An exposed phenylalanine sits on a helix in this site on a Streptomyces HalX domain-containing protein, with a tyrosine beside it and several acidic side chains around the site. The binder is a 72-residue minibinder. All structures and outcomes here are computed predictions, not measurements, and real binding may differ.

Target sequence: MKPGRTLDTGCAPAPSPTDNDHERTDMSEEFFVRYTEVQYGSGRARAVSPRGDLGHWSAFVDTCEEGYDDALPDYFYELRIRDAIERALTDERLRQTEGYAAFRARVEAVDERFRRVASERLPVADPSGLGWWHLVVPGRGGEEFARSLREEFGVTVDVVP

Starting binder: MKEFDISGMDPFLMQILIHFINKANEEIKEKGLPATVTLDLEKGRVILENIEEAFHAMPAKRLLELLERDKQ

Folding the sequences together gives this model.
Amino acid sequence: MKPGRTLDTGCAPAPSPTDNDHERTDMSEEFFVRYTEVQYGSGRARAVSPRGDLGHWSAFVDTCEEGYDDALPDYFYELRIRDAIERALTDERLRQTEGYAAFRARVEAVDERFRRVASERLPVADPSGLGWWHLVVPGRGGEEFARSLREEFGVTVDVVP
Amino acid sequence: MKEFDISGMDPFLMQILIHFINKANEEIKEKGLPATVTLDLEKGRVILENIEEAFHAMPAKRLLELLERDKQ
């Protein structure tokens, strides 16, 4: 199954009008616009949004909690969403907007979930300048993920049944 | 001969790429393969020659996977 192809229905699970209005109130128009500007300036597509990116990071962490079971290069590429979020979190203008603190808190909640499962170090030659999420990997995963880490990086993780 | 532009590659993925270049070159040297993997950081290029002789090796396969994904 390729869940990324059911794109627009997946990013908008039938929110109630009340929930949707509350979420928009937490995220100012200024926050949304600046967030998009930051991501566009880094070369990302126009369909970028803070809610979409946070949802992507959360869904990736869900799969890590369940046991990541895709190819190791796909795992490495998934981490780019957290890099994109970091660019926004460190943008001075975005930090000045209404909604920044709430967004940051939501990112931190997902980060804590990832830290709880990311119990193994990934050896890299030069860790300086890399976000912490690059330096760790889940301590358990599917058979291919686990085999690839062991054979290609010398990292042993548990195989999920 | 294949040639790839890596001048805009994400820093983390660059670390992963270098890891696989090094492992591929170790195997090429160890087995005396006629393949060549050249990393030119100044020009931001990776040049692969006769890499088909090493495609049965996992490091060369991973190297190509990363390079092909980065083109997008």
């Amino acid at each position: 199954m390729k869940p990324g192809r059911t794109l627009d229905t997946g990013c908008a699970p039938a929110p109630s009008p009340t929930d949707n209005d509350h979420e928009r109130t937490d995220m100012s128009e200024e926050f949304f616009v600046r967030y998009t500007e930051v991501q566009y300036g880094s070369g990302r597509a126009r369909a970028v949004s803070p809610r979409g990116d946070l949802g992507h990071w959360s869904a990736f962490v869900d799969t890590c909690e369940e046991g990541y079971d895709d190819a190791l290069p796909d795992y490495f590429y998934e981490l780019r969403i957290r890099d994109a979020i970091e660019r926004a979190l460190t943008d001075e203008r975005l930090r000045q907007t209404e909604g920044y603190a709430a967004f940051r808190a939501r990112v931190e909640a997902v980060d804590e979930r990832f830290r709880r499962v990311a119990s193994e170090r990934l050896p890299v030659a030069d860790p300086s300048g890399l976000g912490w999420w690059h330096l760790v990997v889940p301590g358990r995963g599917g058979e291919e993920f686990a085999r690839s880490l062991r054979e290609e990086f010398g990292v042993t993780v548990d195989v999920v049944p | 001969m294949k040639e790839f532009d890596i001048s805009g590659m994400d820093p983390f993925l660059m670390q992963i790429l270098i890891h696989f270049i090094n492992k591929a070159n170790e195997e090429i040297k160890e087995k005396g393969l006629p393949a060549t993997v050249t990393l030119d950081l100044e020009k931001g290029r990776v040049i692969l020659e006769n890499i088909e002789e090493a495609f049965h090796a996992m490091p060369a396969k991973r190297l190509l996977e990363l390079l092909e994904r980065d083109k997008q």

That phenylalanine is target F76. The binder's first helix meets it with F12, L13 and I16, then continues past target E152 and F153. The second helix pairs R62 with target E152 and R69 with target D74.

In round 1, R69W and D70W in the binder, compared with the starting design, produce about equivalent predicted binding. W69 still rests on target D74 and Y77, trading a salt bridge to D74 for a hydrogen bond, while W70 only grazes Y77 and R80. Binder D10 gains a salt bridge to target R80, perhaps compensating. Neither swap is kept.

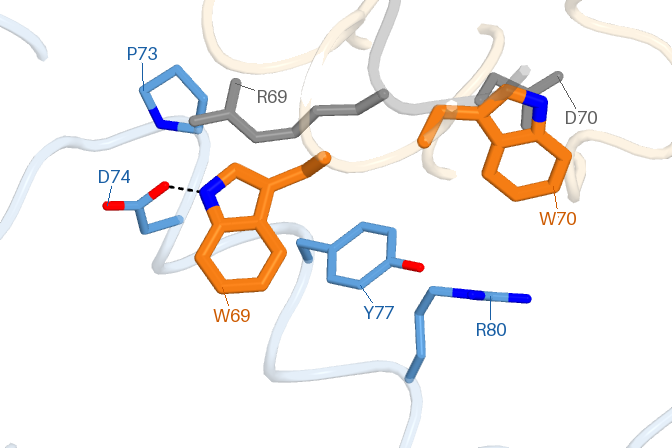
R69W and D70W near target D74, Y77 and R80, with old side chains gray, new ones orange and target residues blue. Each close-up shows one of several predicted models, with close polar atoms joined by dashes; some don't hold up in repeat predictions, and the text doesn't count them.

When L13Y and P59A are introduced in round 2, predicted binding is weakened. Binder L13 lies against target F76, Y77 and R80, but tyrosine loses Y77, and binder R62 leaves target P73. A59 merely brushes target E152. A poor fit for the ring is plausible, though either swap could be responsible.

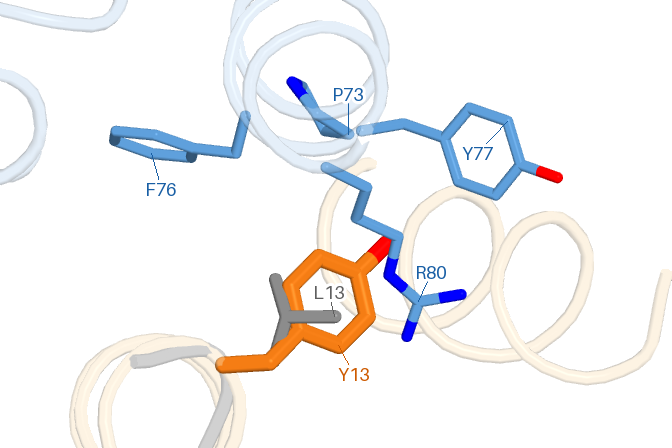
L13Y beside target F76, Y77 and R80.

Round 3 examines F12I with R62F. Predicted binding is greatly diminished, and the binder cannot be placed reliably. Binder F12 had nestled among target F76, L79, L122, L130 and H134, while R62 bonded to target S148 and E152. Shrinking the first and removing the charge from the second could both hurt.

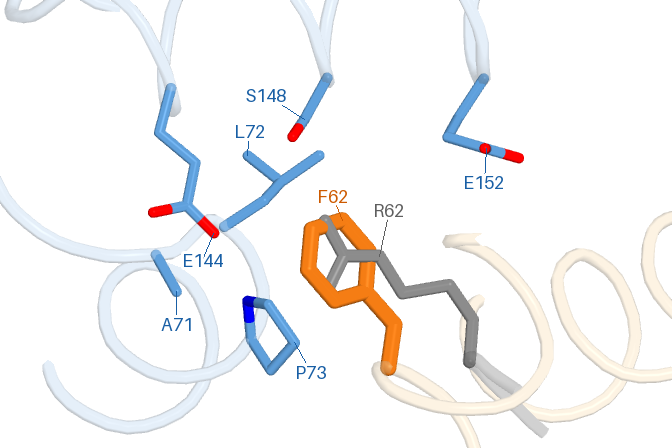
R62F near target P73, S148 and E152.

In round 4, L13F and H19F produce looser predicted binding than the starting design. Like tyrosine, F13 loses target Y77. F19 touches target P123 and F153 but cannot make histidine's hydrogen bond to the E152 backbone. Binder Q15 and R62 also lose hydrogen bonds, which the added packing apparently fails to repay.

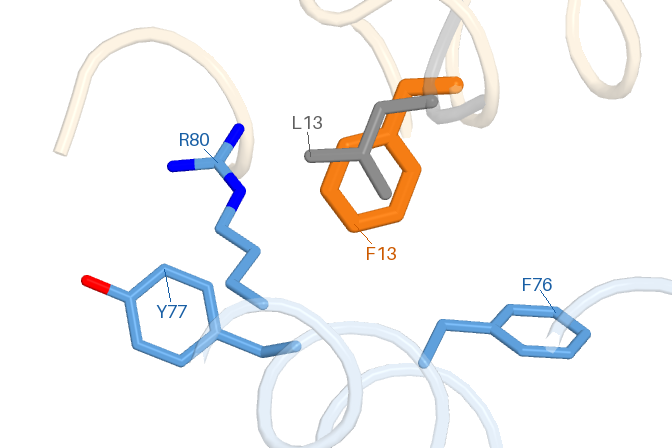
L13F beside target F76, Y77 and R80.

When K23R is introduced in round 5, modelled binding is improved. Lysine, on the first helix, scarcely reaches target E152, whereas arginine forms a salt bridge with it and a hydrogen bond to the E151 backbone. Its longer reach and broad charged tip seem to suit this acidic patch. This becomes the best design so far.

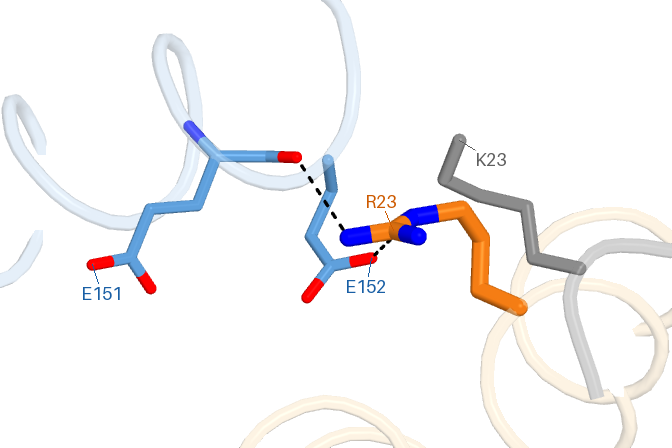
K23R with target E151 and E152.

Round 6 examines K43A with D70A, and predicted binding is enhanced. Binder position 43 lies in a loop and makes no lasting target contact either way. A70 gives up aspartate's packing on target Y77 but hydrogen-bonds to it through the backbone. These contacts do not explain the gain. Both swaps are carried forward.

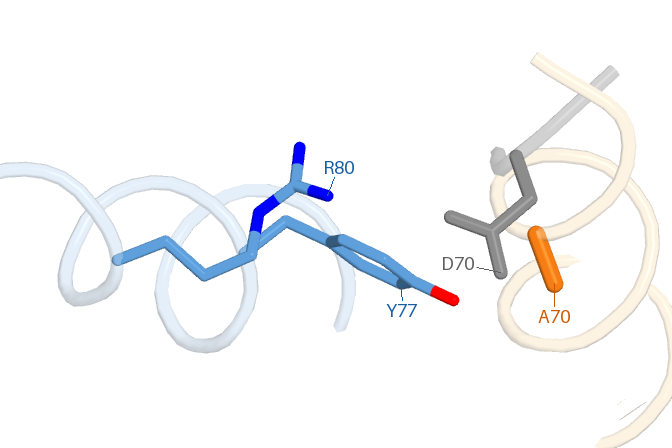
D70A with target Y77 and R80.

In round 7, F12Y and P59M produce far looser predicted binding than the best design so far, with no trustworthy bound arrangement. Tyrosine would bring a hydroxyl into the largely nonpolar pocket around binder F12, a likely cost. Replacing P59, which only skimmed target E152, may also contribute.

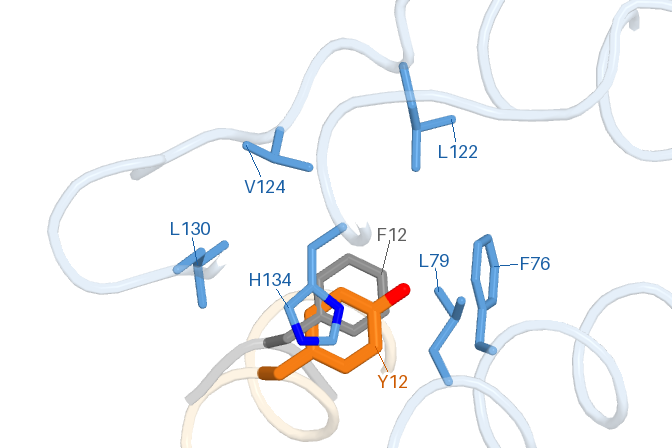
F12Y among target F76, L79, L122, L130 and H134.

When L13F and A70S are introduced in round 8, computed binding is sharply weakened. F13 holds on to target F76 but loses Y77 and R80, and S70 loses the backbone hydrogen bond to Y77. Both helices thus give up contact with the same tyrosine, which may explain the size of the drop.

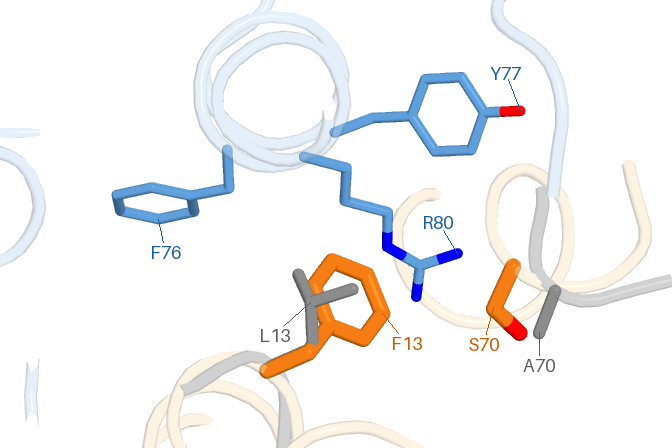
L13F and A70S with target F76, Y77 and R80.

Round 9 examines R62Y with L66Y, and predicted binding is diminished. In the best design so far, R62 forms salt bridges with target E144, E151 and E152. Tyrosine offers packing and a hydrogen bond to E144, probably a poor substitute for charge. Y66 adds contact with target F76, but binder A70 loses its bond to Y77.

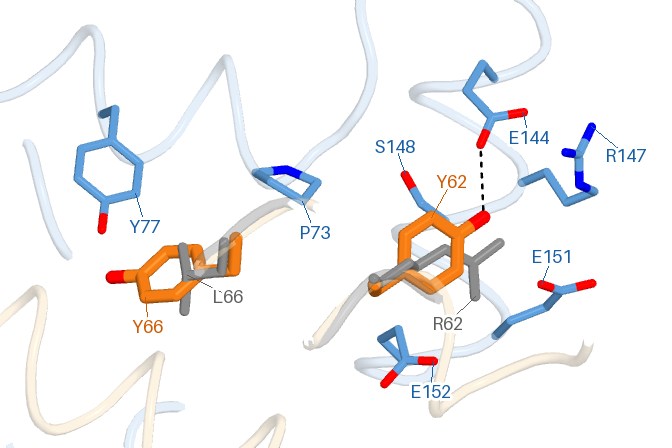
R62Y and L66Y with target P73, Y77, E144, E151 and E152.

In round 10, P11F and Q15N produce looser modelled binding. F11 gains packing against target D126 and L130. Asparagine, one carbon shorter than glutamine, loses the hydrogen bonds to the backbone of target A125 and D126, suggesting that reach to this loop matters.

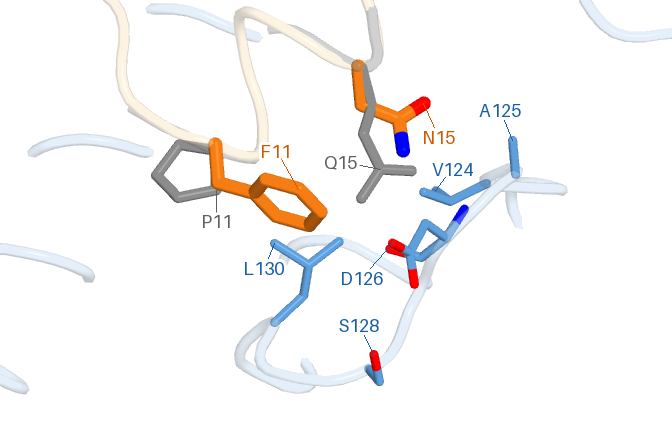
P11F and Q15N with target A125, D126 and L130.

When D10A is introduced in round 11, predicted binding is left essentially unchanged. This binder loop aspartate sits near the like charge of target D83, and alanine makes no lasting contact. Any repulsion seems minor, and the swap is not kept.

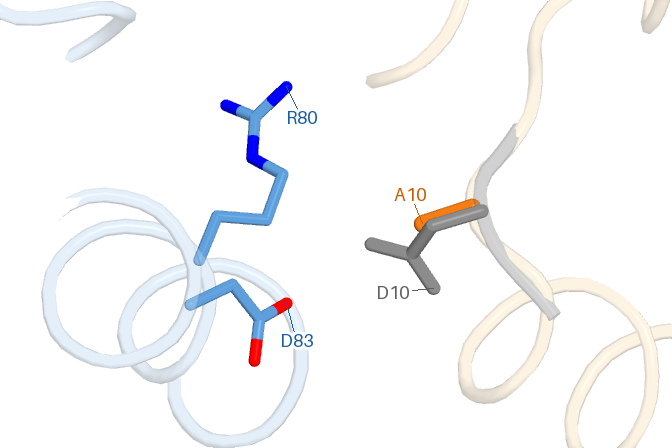
D10A near target R80 and D83.

Round 12 examines L66M with R69K, and expected binding is largely unaffected. M66 preserves leucine's contacts with target P73 and Y77, and K69 preserves the salt bridge to D74. Similar chemistry appears to do similar work, and the best design so far stands.

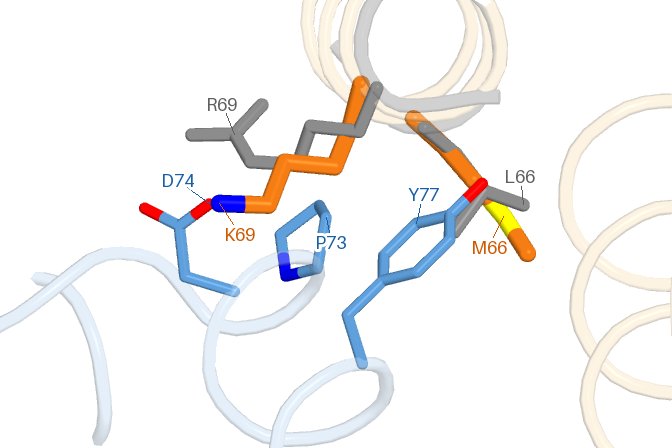
L66M and R69K with target P73, D74 and Y77.

In round 13, R23Y produces far looser predicted binding, leaving the binder's placement uncertain. Arginine had bonded to target E151 and E152, and a rigid, neutral ring probably cannot engage them in the same way. As a lone swap, it ties the loss to position 23.

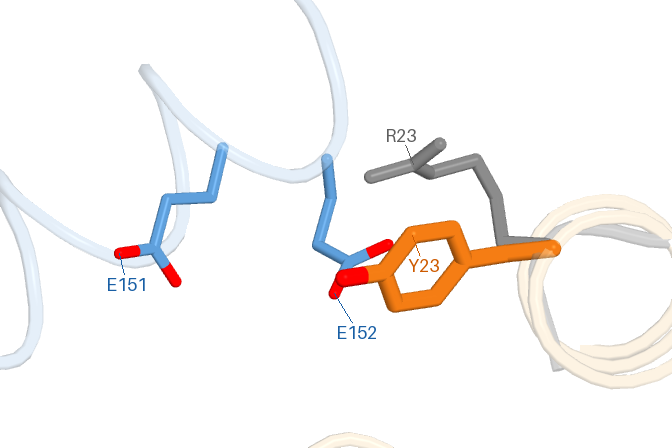
R23Y, laid onto the earlier design's pose, beside target E151 and E152.

When P11K is introduced in round 14, predicted binding stays about the same. Proline hardly meets target L130, while lysine rests on it, forms a salt bridge with D126 and hydrogen-bonds to S128. The cost of ordering and desolvating a lysine may cancel these gains. P11 stays.

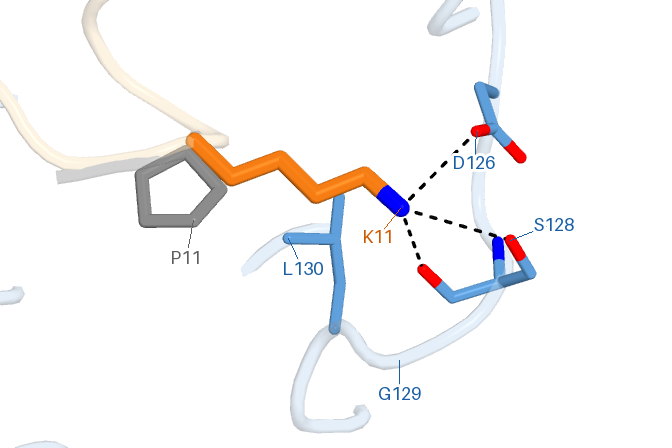
P11K with target D126, S128 and L130.

Round 15 examines L13Q with N22E, and computed binding is diminished. Q13 exchanges leucine's packing for a hydrogen bond to the target F76 backbone, and binder L66 lets go of Y77. Position 22 has no stable contact, so lost packing is the likelier cause, though added negative charge could also matter near an acidic site.

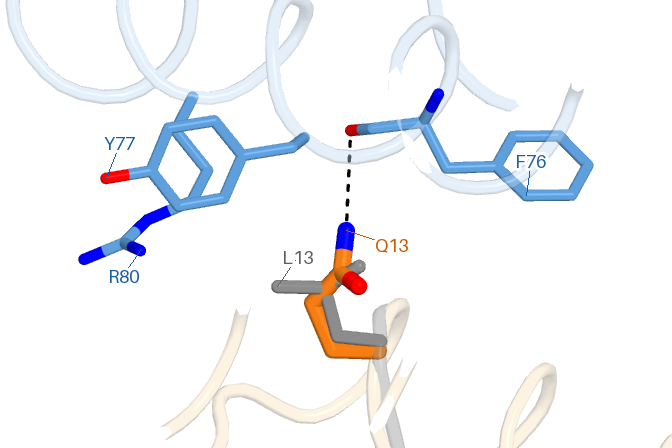
L13Q beside target F76, Y77 and R80.

In round 16, L66I and A70G produce looser predicted binding. Both positions lose target Y77, and binder R23 and R62 lose salt bridges to E152 and E151, respectively. Beta-branched isoleucine and flexible glycine favor helices less than the residues they replace, so they may unsettle the end of the second helix.

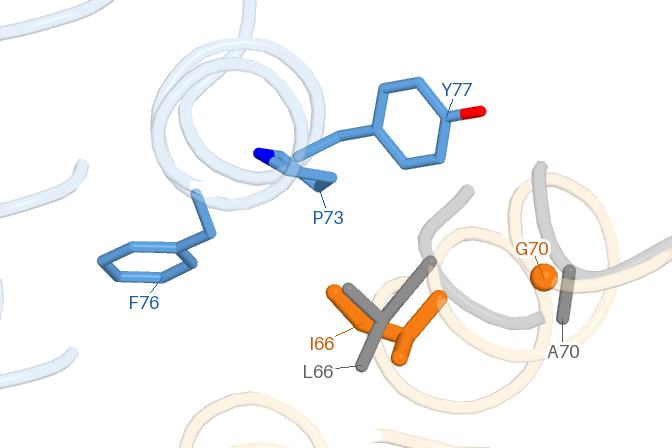
L66I and A70G with target P73, F76 and Y77.

When P59N and A70D are introduced in round 17, predicted binding is improved. N59 hydrogen-bonds to target E152, which proline only grazed, and leans on P73. The restored D70 packs against and hydrogen-bonds to target Y77 and forms a salt bridge with R80. Binder F20 shifts from target F153 toward P73 and F76, while R23 loses its salt bridge. The credit cannot be divided, and both swaps are kept.

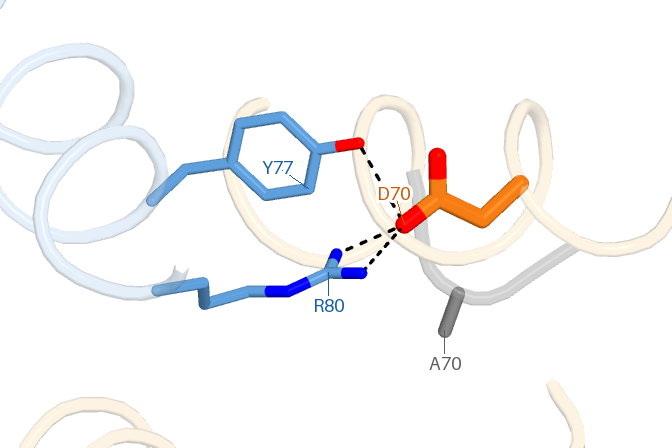
A70D with target Y77 and R80, the old binder laid onto the new pose.

Round 18 examines F12H with I16G, and predicted binding is greatly diminished. H12 retains target L130 and H134 but loses F76, L79 and L122, and G16 has no side chain to offer F76 or F153. The binder shifts, and its L13 also leaves F76. The hydrophobic center of the interface seems to come apart.

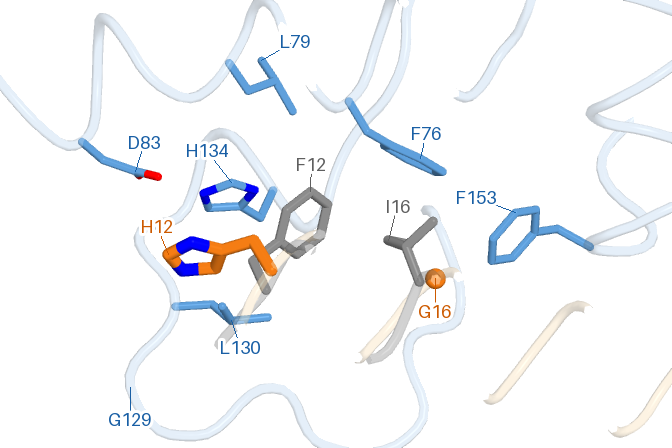
F12H and I16G among target F76, L79, L130, H134 and F153.

The best design overall comes from round 17 and is predicted to bind far better than the start. It carries K23R, K43A and P59N, with position 70 back at aspartate.

Final binder: MKEFDISGMDPFLMQILIHFINRANEEIKEKGLPATVTLDLEAGRVILENIEEAFHAMNAKRLLELLERDKQ

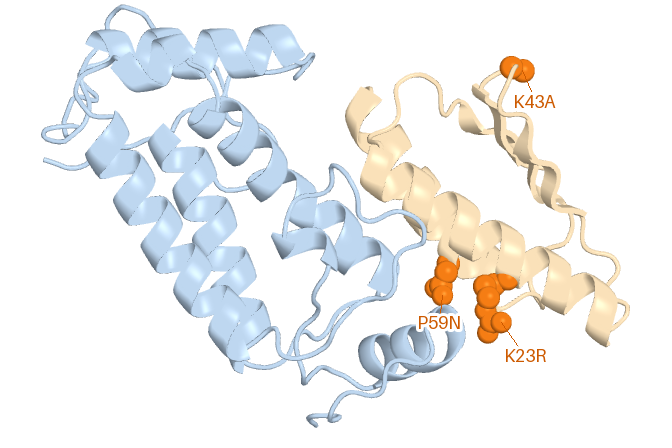
The final complex, with the target pale blue, the binder pale orange and side chains that differ from the start as orange spheres.

The predictions favor a nonpolar center around target F76: phenylalanine at binder position 12, leucine at 13 and isoleucine at 16. Flanking it, Q15 and H19 supply hydrogen bonds to the target backbone. Toward target E151 and E152, they favor arginine at 23, the only individually isolated gain, with polar N59 alongside. On the second helix they favor a positive charge at 62, which ends up paired with target D74, and leucine or methionine at 66 against Y77. Both alanine and aspartate at 70 appear in improved designs, and positions 10, 11 and 69 tolerate some change.

The clearest thing to avoid is tyrosine at 23. Paired swaps also argue, less directly, against smaller or more polar residues at 12, aromatic or polar ones at 13, shortening 15 or 16, phenylalanine at 19, aromatics at 62, and changes that pull the second helix away from target Y77.